# Designing a minibinder against heme oxygenase

A lone tryptophan stands out among the charged and hydrophobic side chains of a mostly helical site on heme oxygenase from Planctomycetia, the target of this 63-residue minibinder. Every structure and change in binding here is computed, not measured.

Target sequence: MIMPRLKEATRPHHDAIETRIDVFRMGRTIEGYRRVLERFLGYYEPVEEAFGRTSGWEATGLDPDERRKAPLLKADLLALGLDNEAIAALPRCRDLPSLTGLAEAFGAMYVLEGATLGGQYIRKSVASEFGIGPDSGCAFFSSYGDRVGPMWKAFGAALTDYATTPEIEDAVIRSAIETFEAINGWFAADV

Starting binder: MKKKYDIRLTRENFIRHPKLVSQYPDDDEVLEFLEFLASSDDKEDVEEINKRFNKLIEKKLKK

The two are predicted to dock like this:
Amino acid sequence: MIMPRLKEATRPHHDAIETRIDVFRMGRTIEGYRRVLERFLGYYEPVEEAFGRTSGWEATGLDPDERRKAPLLKADLLALGLDNEAIAALPRCRDLPSLTGLAEAFGAMYVLEGATLGGQYIRKSVASEFGIGPDSGCAFFSSYGDRVGPMWKAFGAALTDYATTPEIEDAVIRSAIETFEAINGWFAADV
Amino acid sequence: MKKKYDIRLTRENFIRHPKLVSQYPDDDEVLEFLEFLASSDDKEDVEEINKRFNKLIEKKLKK
Repeated sequence: MIMPRLKEATRPHHDAIETRIDVFRMGRTIEGYRRVLERFLGYYEPVEEAFGRTSGWEATGLDPDERRKAPLLKADLLALGLDNEAIAALPRCRDLPSLTGLAEAFGAMYVLEGATLGGQYIRKSVASEFGIGPDSGCAFFSSYGDRVGPMWKAFGAALTDYATTPEIEDAVIRSAIETFEAINGWFAADV
Repeated sequence: MKKKYDIRLTRENFIRHPKLVSQYPDDDEVLEFLEFLASSDDKEDVEEINKRFNKLIEKKLKK
């Protein structure tokens, strides 16, 4: 019930953000690609930190630490030439969605986990264009590798088991929409 | 298109791929393609990648 509702409610937001983060326009150079990763870190890190502060994950069967992508972004930025001080100094998004409970965290995670499905095409492009691999600059877009499908299905199953009332479903959907809007605004501000 | 380039992420395919994923994120055929894409060789599997991608696009995103 929740997964079809989420898909329908967020469809226009998917289209908008994918246009905003067009690798062919922003990342035609290695420097442009690095800027995209820097921008992603500024969004993913504070959101994933909020997941870590959210209680209730244990009952869901999900481990938010297993799903973190900020460490992958940092590894990529190091491989692309930043040091830890430069990474720590990068801007972080302050206009995050309201992540006050497990329902809201699920909604935000839907957006972050859904992005792993689209990232596989971007990985192939950057591997071909720049000659980089998961150990040399594209770990983030590699994400779960060949486990992307199983990880997405496991996330969807956990969310479906959790979101058993209309009130929880509405909170999840609202948070997913807010998360899409926040990341779109974050990338727009870098223009 | 040049033969030496990976045509899997051309401008046209980049436009098509987000729509396929955003409209069919729970579709088994789409997820199987994503898993194949993740495990495939960038050079040796390029013809099979393009074949599967184009077949899936025609099936899911018909004009």

Each design makes swaps in the parent sequence, the best binder so far.

## Leu9Phe and Leu31Lys

What do an aromatic loop residue and a charge in helix 2 do?

Prediction: They are expected to hurt. Neither this design nor the starting binder can be placed reliably on the target, so contacts offer no explanation.

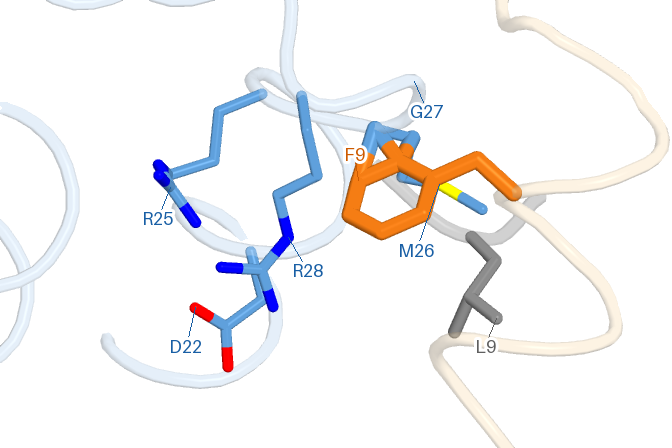
Leu9Phe is overlaid near target Asp22, Arg25 and Arg28, with the old side chain gray, the new one orange and target residues blue. Here and below, any dashes link polar atoms that lie close in one sampled model; only those that persist from model to model count as bonds in the text.

## Asp6Val and Phe53Lys

What if a loop loses a charge and helix 3 gains one?

Prediction: The pair is computed to be unfavorable, with a binding mode too uncertain to show why.

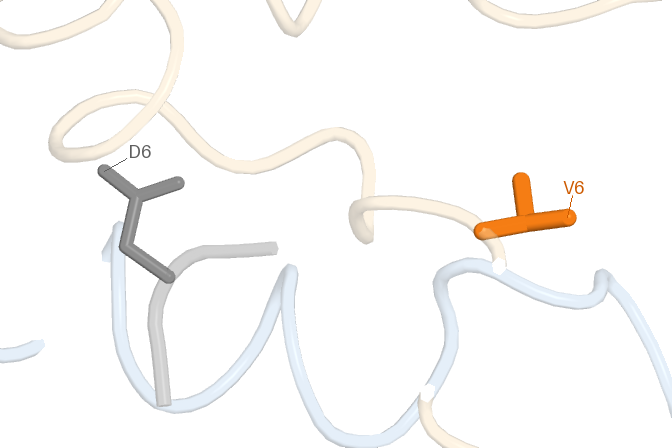
Asp6Val is overlaid, with no target residue close enough to draw.

## Leu9Phe and Ala38Leu

Does extra bulk in a loop and helix 2 matter?

Prediction: This design is predicted to bind more weakly. Again there are no dependable contacts to interpret.

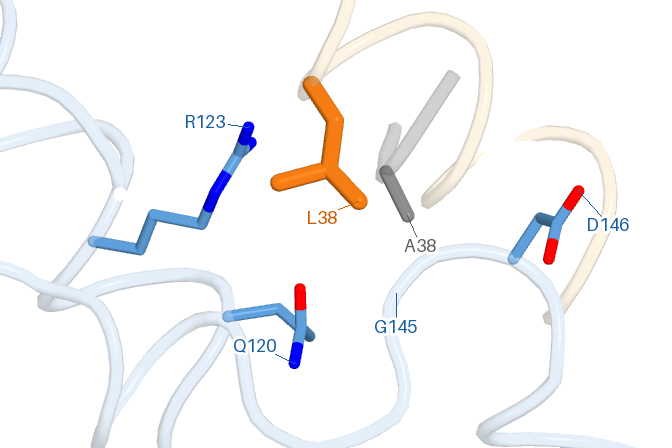
Ala38Leu appears with target Gln120, Arg123, Gly145 and Asp146.

## Leu9Phe and Asp42Pro

How does phenylalanine fare alongside a loop proline?

Prediction: Binding is expected to stay about the same, so neither swap is kept. Binder Pro42 rests against target Met3, Gly156 and Ala157, and its backbone hydrogen-bonds to target Lys153. Binder Phe9 finds no lasting partner.

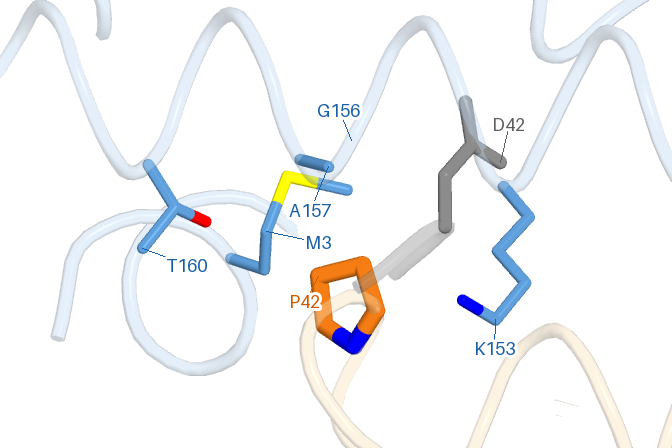
Asp42Pro is overlaid near target Met3, Lys153, Gly156 and Ala157.

## Arg8Glu and Leu9Phe

What about reversing the neighboring loop charge?

Prediction: The computed effect is roughly neutral, and the binder's placement remains unresolved. The starting binder is still the parent sequence.

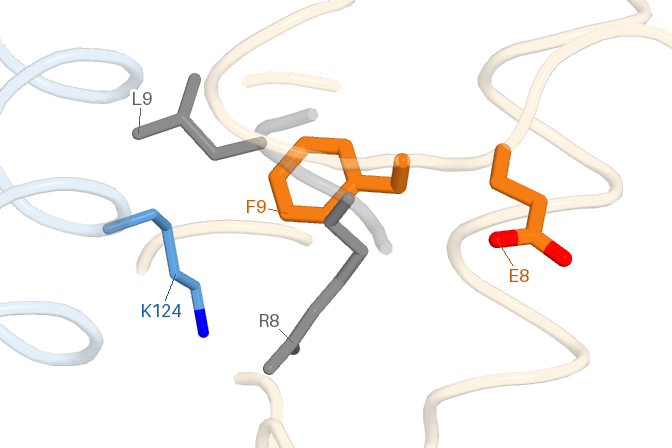
Arg8Glu and Leu9Phe are overlaid near target Lys124.

## His17Tyr and Gln23Glu

What follows from putting tyrosine and glutamate in helix 1?

Prediction: The design is predicted to bind more tightly, and becomes the parent sequence. Binder Tyr17 hydrogen-bonds to the backbone of target Leu117 and lies against target Gly118 and Tyr121. Binder Glu23 forms a salt bridge with target Arg11, while its backbone hydrogen-bonds to target Lys7. Either swap could help settle the helix on the site.

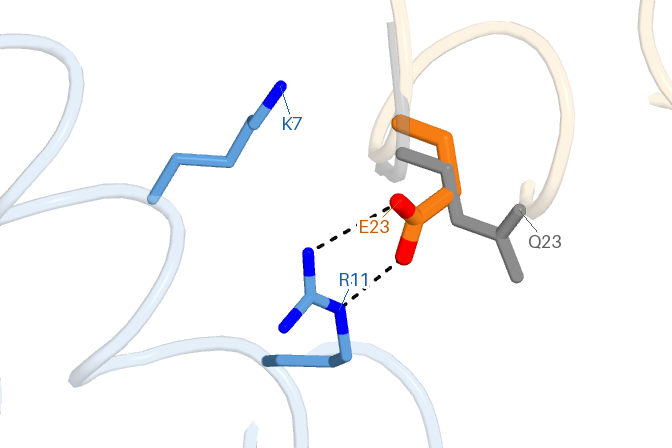
Gln23Glu appears with target Lys7 and Arg11.

## Ile7His and Ser22Thr

Do a loop histidine and an extra methyl in helix 1 register?

Prediction: Little change is expected, and neither is retained. Binder position 7 shifts from grazing target Ser128 to grazing Glu129, while threonine meets target His14 as serine does.

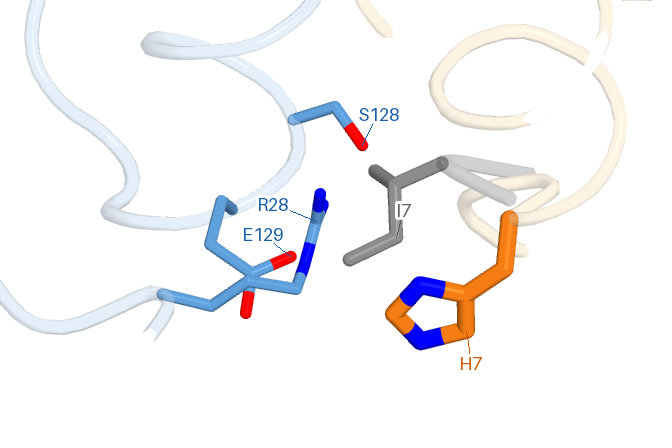
Ile7His appears with target Arg28, Ser128 and Glu129.

## Glu35Lys, Leu37Ala and Asp42Glu

How do these swaps in helix 2 and the following loop fare?

Prediction: The predicted effect is strongly negative, and the binder no longer docks reliably. In the parent sequence, Leu37 touches target Gln120 and Lys124, Asp42 forms salt bridges with target Arg123 and Lys124, and Glu35 only brushes target Asp146. Lost packing or disturbed charge pairing could be responsible.

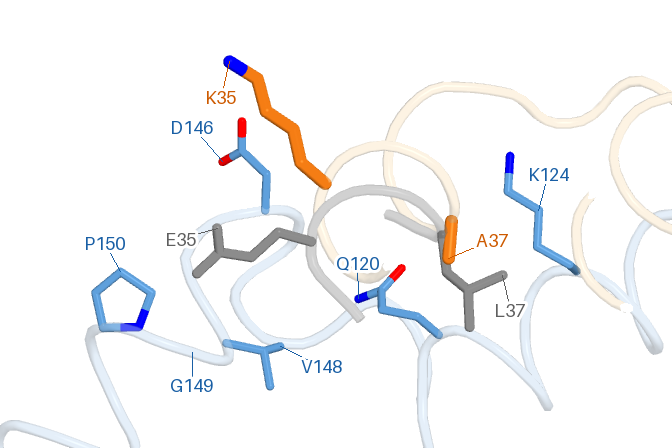
Leu37Ala and Glu35Lys appear with target Gln120, Lys124 and Asp146.

## Arg11Glu and Pro18Met

What happens when helix 1 reverses a charge and loses a proline?

Prediction: The swaps are predicted to strengthen binding greatly, and both carry forward. Binder Arg11 pairs with target Asp22, whereas its replacement pairs with target Arg25 and leans on target Ile21 and Phe24. Binder position 18 moves from target Glu18 to Arg20 and Gly118. Binder Phe14 and Ile15 also gain packing, suggesting a better-seated helix, though neither swap earns sole credit.

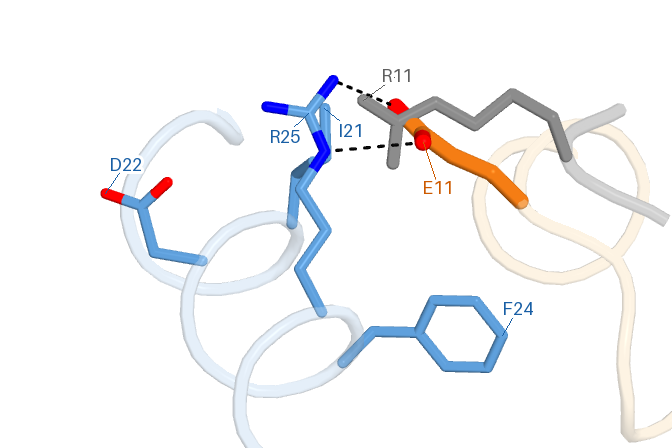
Arg11Glu appears with target Ile21, Asp22, Phe24 and Arg25.

## Glu23Gly and Ser40Thr

What results from glycine in helix 1 and threonine in a loop?

Prediction: The combination is computed to be unfavorable. Binder Gly23 keeps the backbone bond to target Lys7 but loses the salt bridge to target Arg11, a plausible cause. Binder Thr40 preserves serine's bonds to target Lys124 and adds a backbone bond to target Arg123.

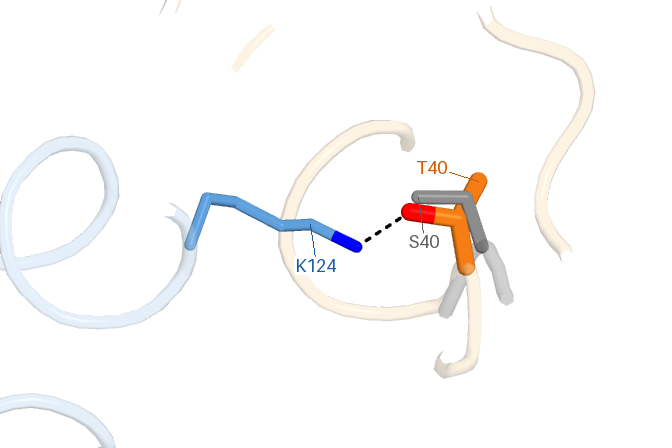
Ser40Thr appears with target Lys124.

## Tyr17His, Asp26His and Leu37Ile

How does the interface respond to histidines and a leucine isomer?

Prediction: Together they are expected to hurt. Binder His17 keeps tyrosine's contacts, and Ile37 packs against target Gln120 instead of Lys124. The binder's loop residue His26 touches target Met3 and Trp152 but loses aspartate's hydrogen bond to that tryptophan, which may contribute.

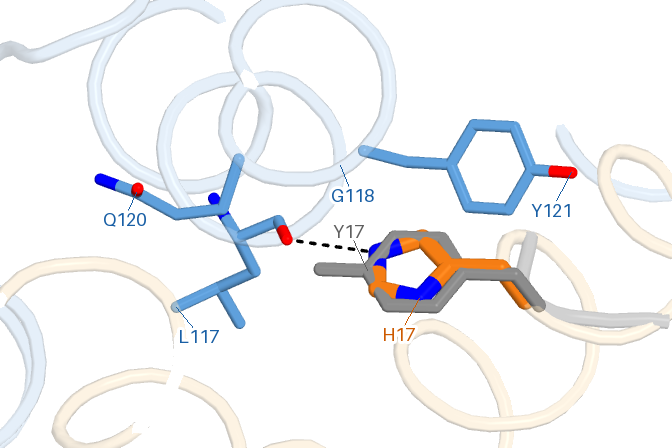
Tyr17His appears with target Leu117, Gly118, Gln120 and Tyr121.

## Ile7Glu, Arg8His and Leu9Ile

What does rewriting the loop before helix 1 do?

Prediction: The predicted effect is positive, and all three swaps join the parent sequence. Where binder Leu9 makes a backbone hydrogen bond to target Arg28, Ile9 nestles among target Phe24, Tyr121, Lys124 and Ser125. Binder positions 7 and 8 remain largely unengaged, so isoleucine's fit is the likeliest explanation, although contacts elsewhere also shift.

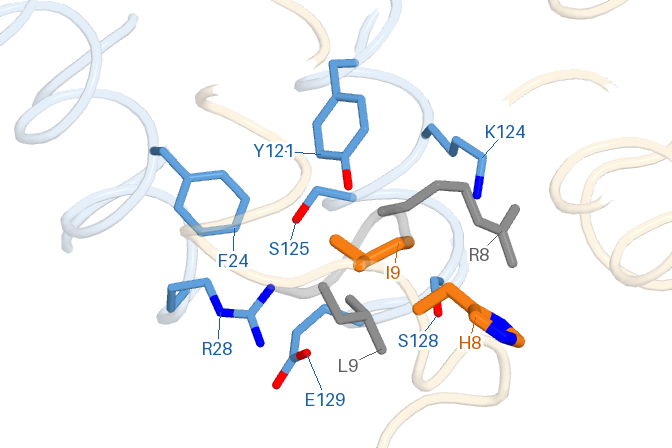
Leu9Ile and Arg8His appear with target Phe24, Arg28, Tyr121, Lys124 and Ser125.

## Ile9Phe and Leu34Gln

What if that loop takes a ring while helix 2 becomes more polar?

Prediction: The pair is predicted to weaken binding. Binder Phe9 gains a backbone bond to target Arg28 but loses target Phe24, perhaps fitting less snugly. Binder Gln34 stays against target Leu117 and adds a hydrogen bond to its backbone.

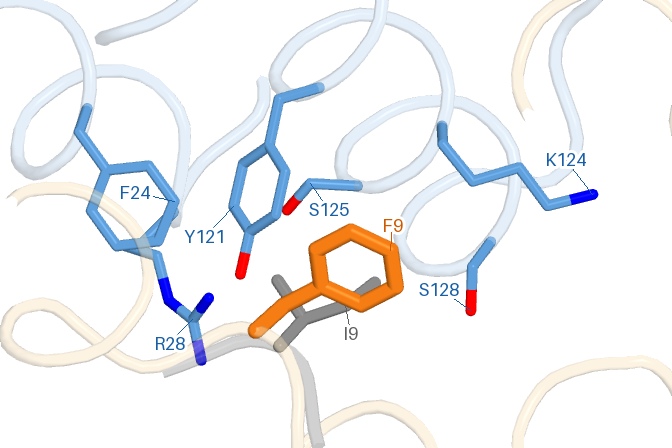
Ile9Phe appears with target Phe24, Arg28 and Tyr121.

## Lys2Glu, Ile9Phe and Tyr17Met

How does phenylalanine fare with a charge reversal and a methionine?

Prediction: This design is predicted to bind more weakly. Binder Met17 retains target Tyr121 but gives up Leu117 and Gly118, including the hydrogen bond, while binder Phe9 misses target Phe24. Either loss could matter. Binder position 2 has no persistent contact either way.

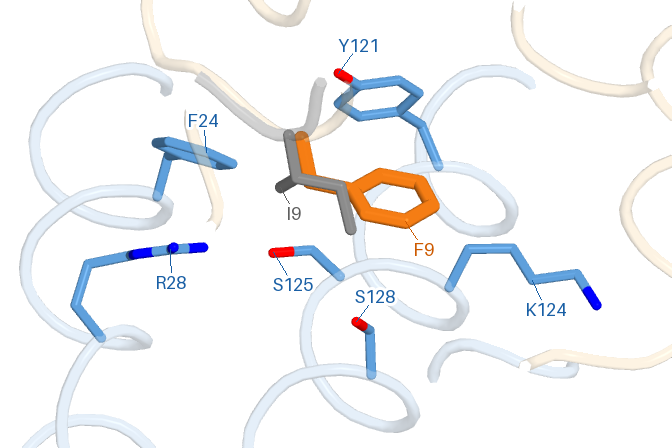
Ile9Phe is shown near target Phe24, Tyr121 and Ser128.

## Ile9Phe and Ile15Lys

What comes of replacing both isoleucines?

Prediction: The swaps are expected to hurt. Binder Ile15 covers target Ile17 and Ile21, a greasy patch that lysine leaves and probably suits poorly. Binder Phe9 again lacks target Phe24, so the blame cannot be divided.

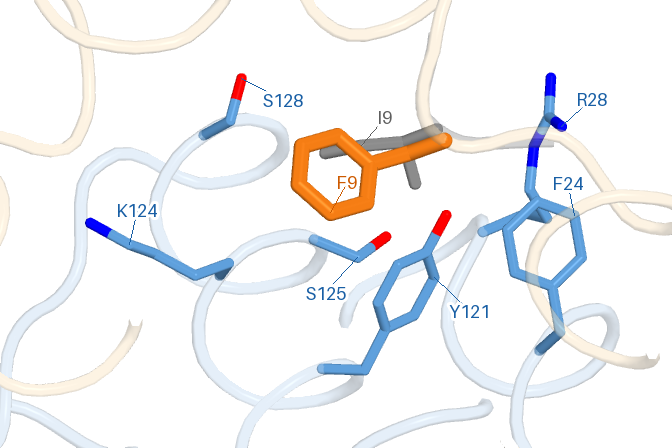
Ile9Phe is drawn with target Phe24, Lys124 and Ser125.

## Ile15Asn and Glu23Pro

How does helix 1 take asparagine and proline?

Prediction: They are computed to be highly unfavorable. Binder Asn15 abandons the same greasy patch. Binder Pro23 touches target Lys7, Arg11 and His14, but lacks glutamate's backbone bond and its salt bridges to target Lys7 and Arg11. Proline may also distort the helix.

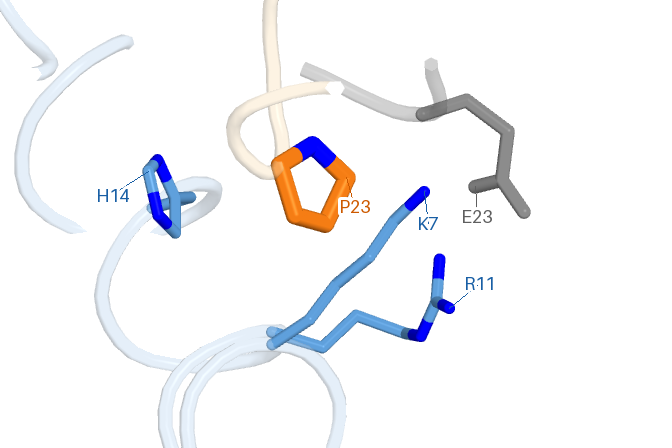
Glu23Pro is overlaid near target Lys7, Arg11 and His14.

## Leu34Gln and Lys55Glu

What about glutamine in helix 2 with a charge reversal in helix 3?

Prediction: The predicted effect is negative. Binder Gln34 still touches target Leu117, and binder position 55 stays off the interface, so local contacts explain little. Farther away, binder Lys4 and Tyr5 lose contacts.

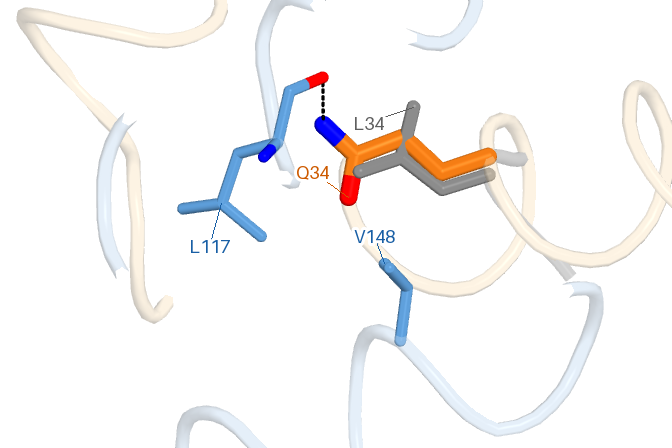
Leu34Gln appears with target Leu117 and Val148.

## His8Arg and Ile9Phe

What happens when arginine returns beside phenylalanine?

Prediction: The swaps are predicted to weaken binding. Binder position 8 only skims target Tyr121 either way. Binder Phe9 reaches target Arg28 and Ser128 but loses Phe24, while binder Lys4 and Tyr5 lose packing, suggesting that the ring displaces the loop.

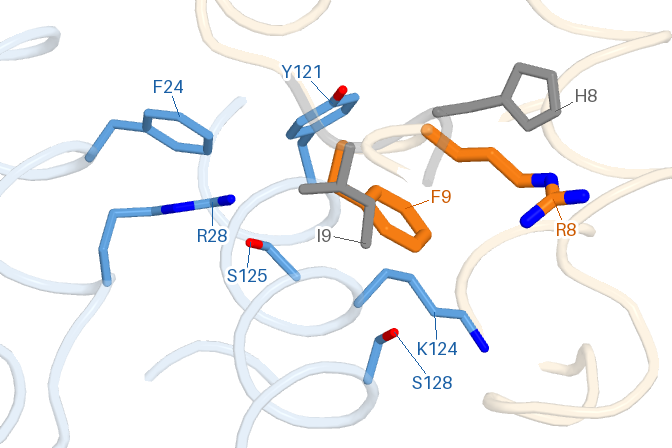
Ile9Phe and His8Arg appear with target Phe24, Arg28, Tyr121 and Ser128.

## What this target wants

The best design carries Ile7Glu, Arg8His, Leu9Ile, Arg11Glu, His17Tyr, Pro18Met and Gln23Glu. It has a confidently modelled interface and is predicted to bind far more tightly than the start.

Final binder: MKKKYDEHITEENFIRYMKLVSEYPDDDEVLEFLEFLASSDDKEDVEEINKRFNKLIEKKLKK

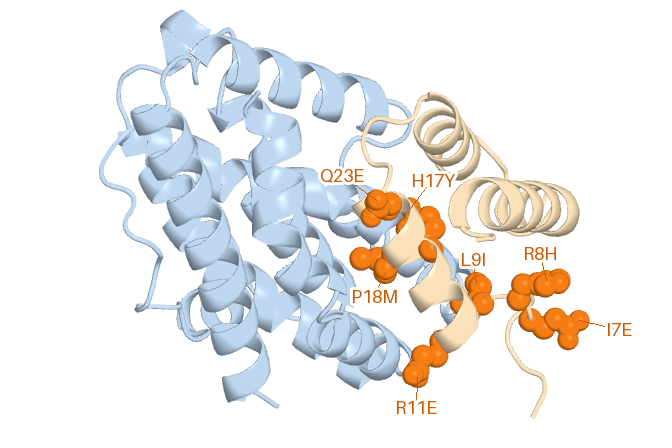
The final complex shows the target in pale blue and the binder in pale orange, with changed side chains as orange spheres.

The predictions favor a binder whose helix 1 has a hydrophobic face flanked by acids: Glu11 for target Arg25, and Glu23 for target Lys7 and Arg11. Between them, binder Phe14, Ile15 and Met18 supply packing, and Tyr17 hydrogen-bonds to the backbone of target Leu117. In the loops, they favor branched Ile9 against target Phe24 and Tyr121, Asp26 bonding to target Trp152, and Asp42 pairing with target Arg123. Binder Leu34 and Leu37 add nonpolar contact from helix 2.

Because the swaps come in groups, individual lessons remain inferences. Still, the predictions favor avoiding phenylalanine at binder position 9, polar residues at 15 and 34, and loss of the hydrogen bond at 17 or the acid at 23.